Substitutions in a nanobody against a DUF2190 family protein

The target is a DUF2190 family protein from Stomatobaculum longum, possibly a single domain of it: MTAMYEMRGEALDYKNETSADIKAGDIVTLGNKRIAVAGSDIDKNEVGAVHVTGVFAMPKKTASDVIAMGVPLFWDATGIALSGTVEAGYAAAASKAGELTVKVKLVG

The starting nanobody, numbered sequentially along its chain, is the first baseline: QVQLQESGGGLVQPGGSLRLSCAASGSLSGFIITGWYRQAPGKQRELVAAISSGGSTDYADSVKGRFTISRDNAKNTVYLQMNSLKPEDTAVYYCTALARRGLKPYWGQGTQVTVSS

Structure prediction before any mutation:
């Protein structure tokens, strides 16, 4: 075993290497694999905390999607989708057709 | 505070067309989703069409191929082009927008569309 406990890991340090300022509550991607939620404003080239656990309301990519509790969810730059390559987590509660958002439980 | 004002409703014959407009008092860039819902008498409000900030569109099955949602960011206006209208499209149509900050939904006052011969 070569793993040593470091921290609880509910939030991670994230360097904003984009061309725009990040605002608290913004969704960011980690290596195009999964999402996190900015815990504070993170100006260009600065380091700030991003949440990798918790439940967050997020916009659906397709408002007509019917999403059952527990369904795996993905982030597609503009909204939460039922398929994709960037993992968001899973639905913390159902989202009916026509509801604009879904509660996403981040996998962390 | 953002205000949404619908226009373009009215009485139209079956098979006719209408174009609804929804003017926002602020920039559309602050909204992740904008769209149209409708509510007929005695029925629940239902999604008609939505358009994301990235341009992806979504339509209720009952209107696919007949209705087109679009937006004009320069005019801060969202449009619903309604073609081949049917009596079952009769409803009050509401503009809605979901703000990025706080994910707060905003609603217009509604505009009546009546499809009758």
């Amino acid at each position: 075993m070569t793993a040593m406990y470091e921290m609880r890991g509910e939030a991670l340090d994230y360097k904003n290497e984009t061309s725009a300022d990040i605002k608290a509550g913004d969704i960011v991607t980690l290596g195009n694999k999964r999402i996190a939620v900015a815990g504070s404003d993170i100006d260009k080239n600065e380091v700030g905390a991003v949440h990798v656990t918790g439940v967050f309301a997020m916009p659906k990519k397709t408002a007509s999607d019917v999403i059952a509790m527990g369904v795996p969810l993905f982030w597609d730059a503009t909204g939460i989708a039922l398929s994709g390559t960037v993992e968001a987590g899973y639905a913390a509660a159902a989202s009916k057709a026509g509801e604009l958002t879904v509660k996403v439980k981040l996998v962390g | 505070q953002v205000q949404l004002q619908e226009s373009g409703g009215g009485l139209v014959q079956p098979g006719g067309s209408l174009r609804l407009s929804c003017a926002a008092s602020g920039s559309l860039s602050g909204f992740i989703i904008t769209g149209w819902y409708r509510q007929a008498p005695g029925k629940q409000r239902e999604l008609v069409a939505a358009i994301s900030s990235g341009g992806s569109t979504d339509y209720a099955d009952s209107v696919k191929g007949r209705f087109t949602i679009s937006r004009d960011n320069a005019k801060n206006t969202v449009y619903l082009q309604m073609n081949s209208l049917k009596p079952e499209d009769t409803a009050v149509y509401y503009c809605t927008a979901l703000a990025r900050r706080g994910l707060k939904p905003y609603w217009g006052q509604g505009t009546q569309v009546t499809v009758s011969s």

Every structure here, and every gain, loss or tie, is computed rather than measured.

1. Q: Should the S52→Y mutant be expected to bind worse than the baseline? A: No, the prediction is about the same. The CDR2 serine has no steady target contact, whereas tyrosine rests against the target's K61 and hydrogen-bonds to its A63 backbone. These new contacts bring no evident benefit, and S52 stays.

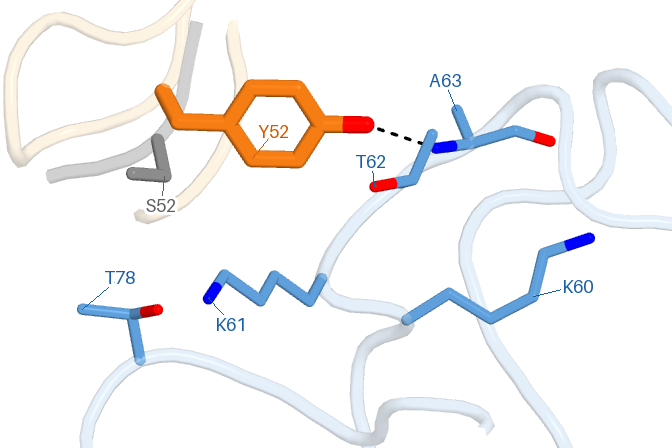
S52→Y near target K61 and A63, with the old side chain gray, the new one orange and target residues blue. Dashes in these pictures mark polar contacts in a single prediction; a bond that most other predictions lack is treated as absent in the text.

2. Q: Would S56→K/D58→N be a predicted gain or loss? A: A loss. Both positions are in CDR2. S56 has no steady contact, but D58 lies against target T62 and hydrogen-bonds to S64 and the backbone of A63 and S64. The mutant cannot be placed reliably. Asparagine may serve those bonds less well than charged aspartate, though the lysine could also be responsible.

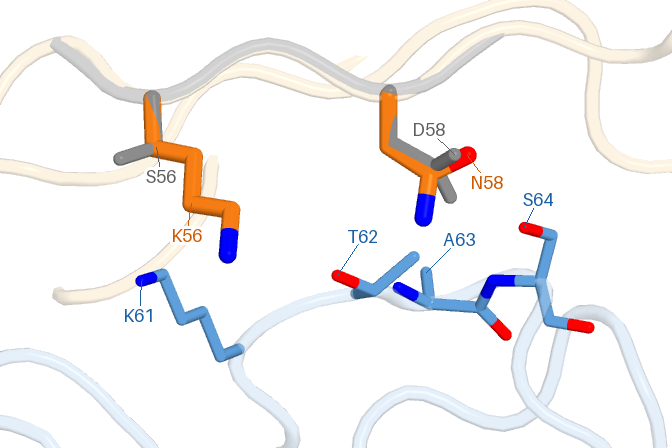
S56→K/D58→N overlaid on the baseline pose, near target T62, A63 and S64.

3. Q: Is S53→I/T96→R predicted to bind more tightly than the baseline? A: Yes, much more tightly. In CDR2, I53 meets target T78, where serine had no lasting contact. In CDR3, R96 lies against target L100, which threonine only grazed. Both larger side chains plausibly bury more surface, though their shares cannot be separated. This mutant becomes the baseline.

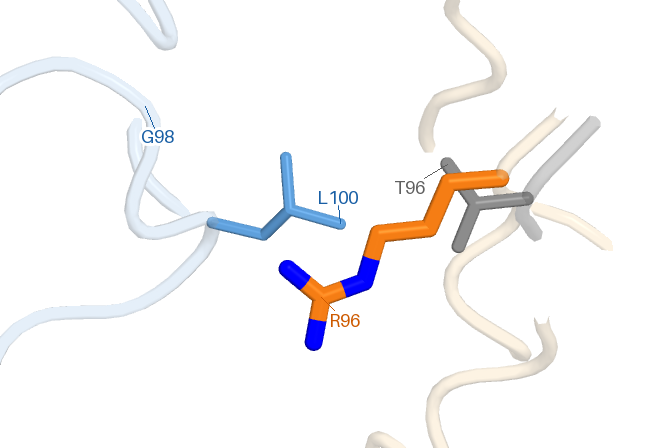
T96→R beside target G98 and L100.

4. Q: How does predicted binding shift, if at all, with I32→V/K104→P? A: Sharply downward. I32 in CDR1 covers target P59, while K104 in CDR3 has no steady contact. No reliable pose emerges for the mutant. Valine may cover P59 less fully, or proline may distort CDR3 right beside the binder's L103, which does touch the target.

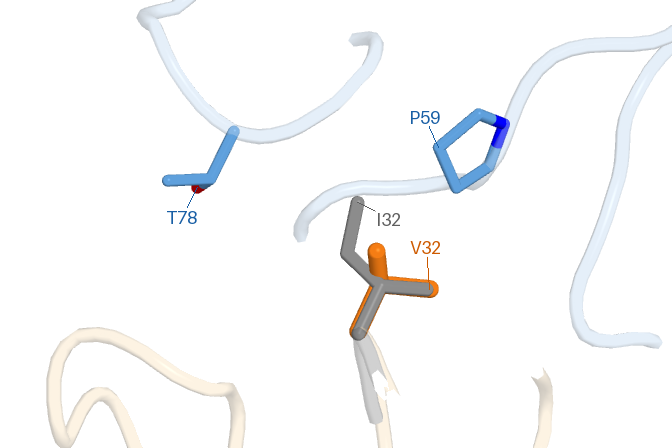
I32→V overlaid on the baseline pose, near target P59 and T78.

5. Q: Should we expect R101→S to bind worse than the baseline? A: Yes, it is predicted to be worse. This CDR3 arginine forms a salt bridge with target D26. Short, uncharged serine makes no lasting contact, so the missing charge pair is the likely cause.

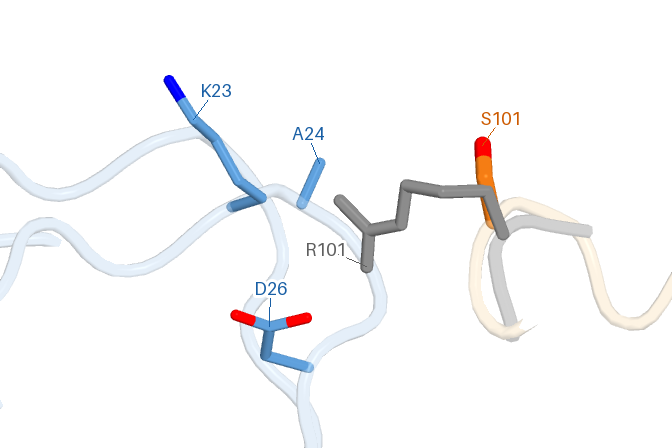
R101→S near target K23, A24 and D26.

6. Q: Is I33→K/D58→H a gain or a loss in the predictions? A: A large loss. I33 in CDR1 sits against target L100, and D58 bonds to the target's A63–S64 loop. The mutant's pose is uncertain. Lysine brings charge to a hydrophobic contact and histidine replaces a compact acid with a ring, so either could be at fault.

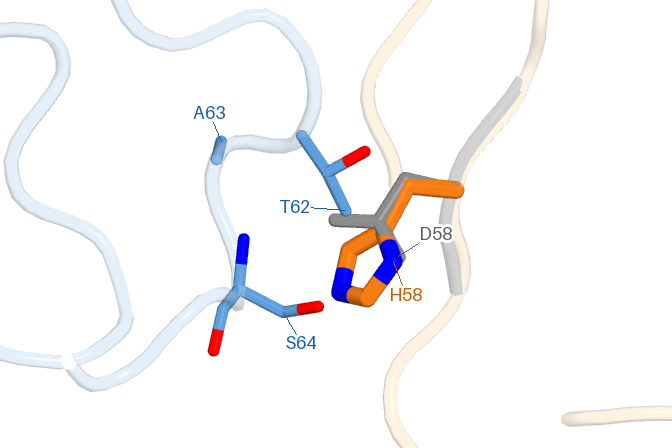
D58→H overlaid on the baseline pose, near target T62, A63 and S64.

7. Q: Does L103→F bind more tightly in the model? A: No, predicted binding is far weaker. L103 in CDR3 nestles against target A57, M58, P59 and T101, all in strands. With phenylalanine, no dependable pose is found. Both side chains are hydrophobic, which suggests that this patch cares about shape too.

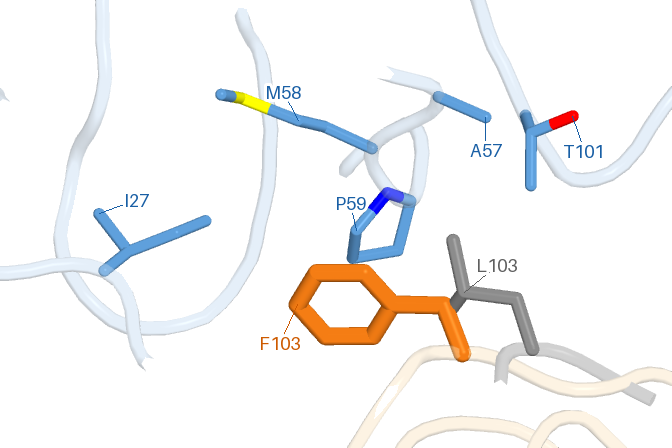
L103→F near target A57, M58, P59 and T101.

8. Q: Which way, if any, does R96→Y/L103→A move predicted binding? A: Far downward. In the baseline, these CDR3 residues cover target L100 and the strand patch around P59, respectively. The mutant has no trustworthy pose. Alanine probably leaves the patch underfilled, although a rigid ring at binder position 96 may also fit poorly.

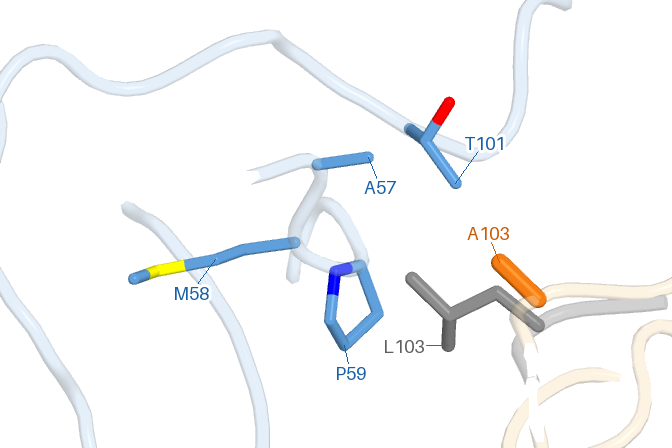
L103→A overlaid on the baseline pose, near target A57, M58, P59 and T101.

9. Q: Should G54→D be expected to bind worse than the baseline? A: No, it is predicted to bind better. The CDR2 glycine has no steady contact. Aspartate forms a salt bridge with target K61 and both touches and hydrogen-bonds to target T78. An acid seems well matched to this lysine and hydroxyl, and D54 joins the baseline.

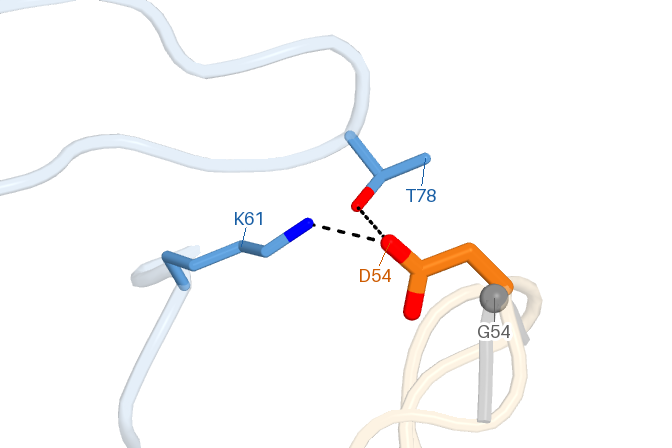
G54→D beside target K61 and T78.

10. Q: Would I53→T/L103→Y count as a predicted gain or loss? A: A heavy loss. I53 normally leans on target T78 and L103 on the strand patch, but this mutant cannot be positioned with confidence. Threonine offers less nonpolar surface, and tyrosine resembles the phenylalanine that fared badly alone. Both may contribute.

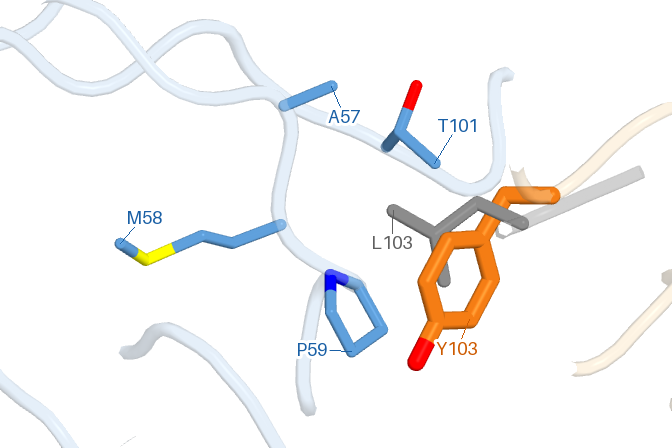
L103→Y overlaid on the baseline pose, near target A57, M58, P59 and T101.

11. Q: Is tighter binding predicted for I32→T/I33→Q? A: No, much weaker binding. In CDR1, I32 now touches target P59 and T78, and threonine keeps only P59. Q33 retains isoleucine's contact with target L100 and adds a hydrogen bond to the target's K60 backbone. That bond apparently cannot make up for turning two hydrophobic side chains polar.

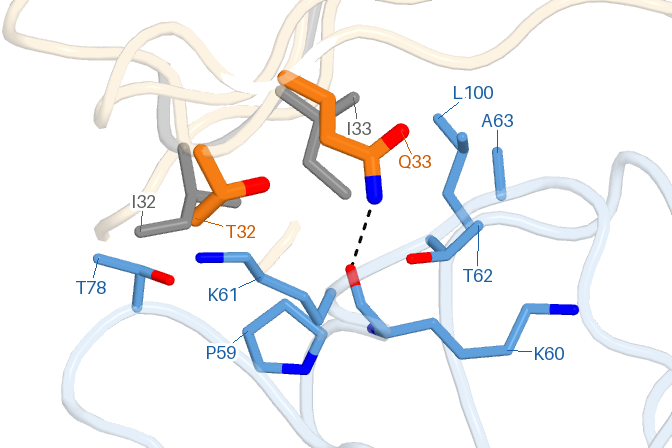
I32→T/I33→Q near target P59, K60, T78 and L100.

12. Q: What shift, if any, is computed for R96→L/L103→Y? A: A steep drop. L96 still meets target L100, and Y103 touches the same four strand residues as leucine did. Nearby in CDR3, however, the binder's L98 loses target T101. The ring may unsettle the loop, but the largely preserved contacts do not explain so big a drop.

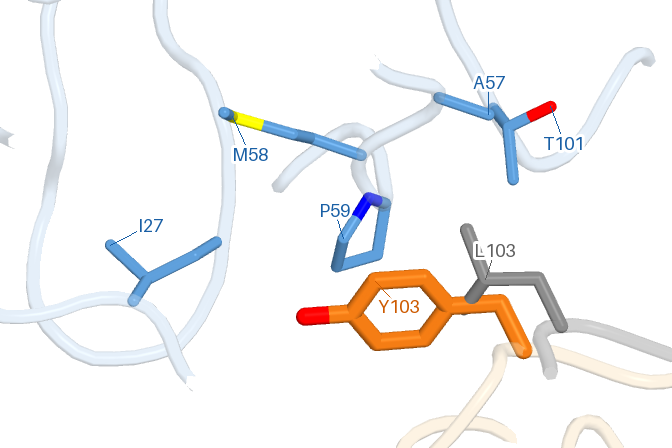
L103→Y near target A57, M58, P59 and T101.

13. Q: Should I33→V/I53→T bind worse than the baseline, going by the predictions? A: Yes, far worse. V33 still reaches target L100, while T53 gives up isoleucine's contact with target T78. That is the visible difference, though the smaller valine may also cover L100 less well.

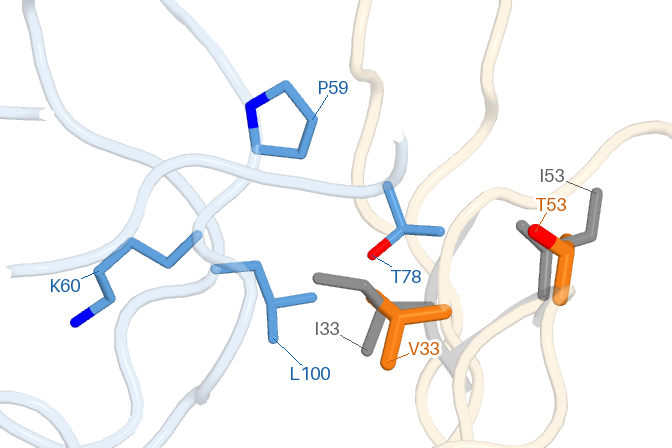
I33→V/I53→T near target P59, T78 and L100.

14. Q: Is D58→S a computed gain or loss? A: A loss. Serine only brushes target T62, A63 and S64, and aspartate's hydrogen bonds disappear. This lone substitution shows that D58 itself matters in the model, probably because its carboxylate has the reach and charge to accept bonds from the loop's backbone NH groups.

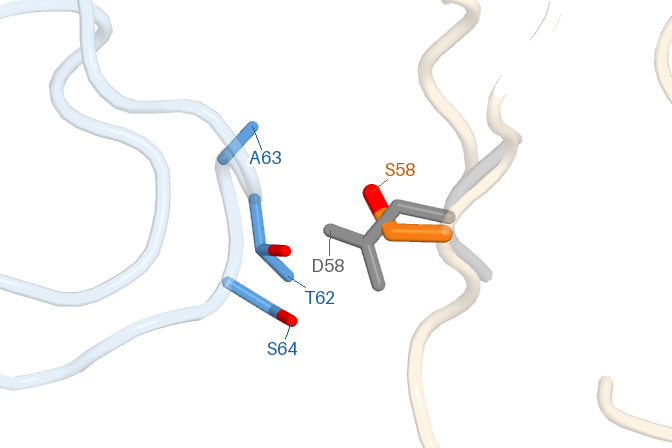
D58→S beside target T62, A63 and S64.

15. Q: Is D58→F/L98→I modelled to bind more tightly? A: No, far more weakly, and its pose is unresolved. Phenylalanine's ring cannot reproduce the hydrogen bonds of D58. L98 in CDR3 lies against target L100 and T101, where the earlier branching of isoleucine might fit differently, but that effect is not isolated.

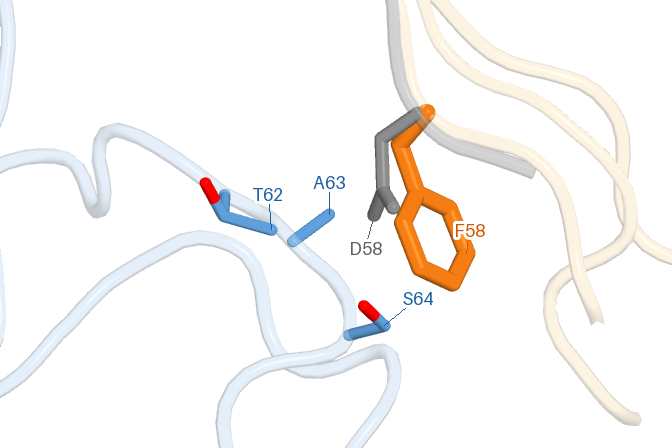
D58→F overlaid on the baseline pose, near target T62, A63 and S64.

16. Q: How, if at all, does S52→M/P105→Q shift predicted binding? A: Upward. S52 only skims target K61, whereas methionine settles against both K61 and T78. In CDR3, Q105 lightly touches target L100 and T101, where proline had no steady contact. Elsewhere in that loop, R96 gains a hydrogen bond to the target's G98 backbone, L98 picks up target P59, and L103 lets go of P59 and T101. Methionine may fill a gap while removing proline lets CDR3 resettle, but neither can be credited alone. Both are kept.

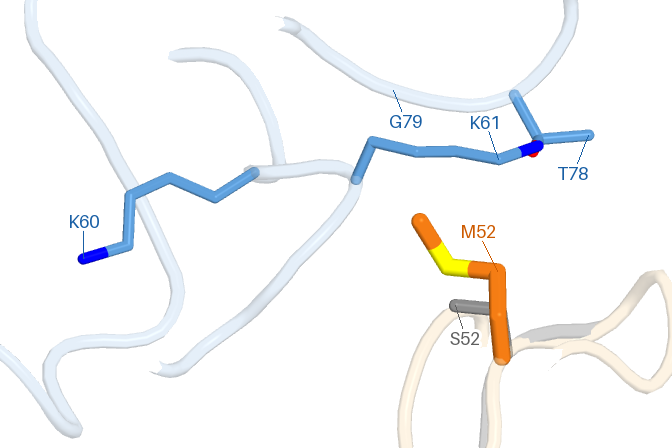
S52→M near target K60, K61, T78 and G79.

The best design carries S52→M/S53→I/G54→D/T96→R/P105→Q. It is predicted to bind far better than the starting nanobody, with a confidently modelled interface: QVQLQESGGGLVQPGGSLRLSCAASGSLSGFIITGWYRQAPGKQRELVAAIMIDGSTDYADSVKGRFTISRDNAKNTVYLQMNSLKPEDTAVYYCRALARRGLKQYWGQGTQVTVSS

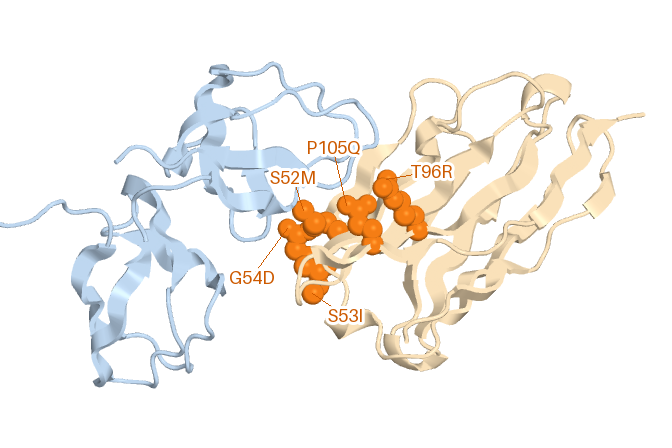
The final complex, with the target pale blue, the binder pale orange and side chains that differ from the start as orange spheres.

For this target, the predictions favor aliphatic side chains over the patch formed by its A57, P59, L100 and T101. The binder supplies I32 against P59, I33 against L100, L98 across P59, L100 and T101, and L103 against A57. Its R96 adds a long side chain along L100 and a bond to the G98 backbone. Framework residues Y37 and L47, never varied, also meet target G98, with L47 extending to A63 and S64.

In CDR2, the predictions favor hydrophobic M52 and I53 against target T78, an acid at 54 to pair with target K61, and aspartate at 58 for the target's T62–S64 loop. Arginine at binder position 101 is also preferred to serine, although its salt bridge to target D26 is not among the final model's contacts.

The substitutions to avoid most clearly are phenylalanine at binder position 103 and serine at 58 or 101, each predicted to hurt alone. Paired substitutions also argue, less directly, against any other replacement tried at 58 or 103, and against smaller or more polar side chains at 32, 33 and 53.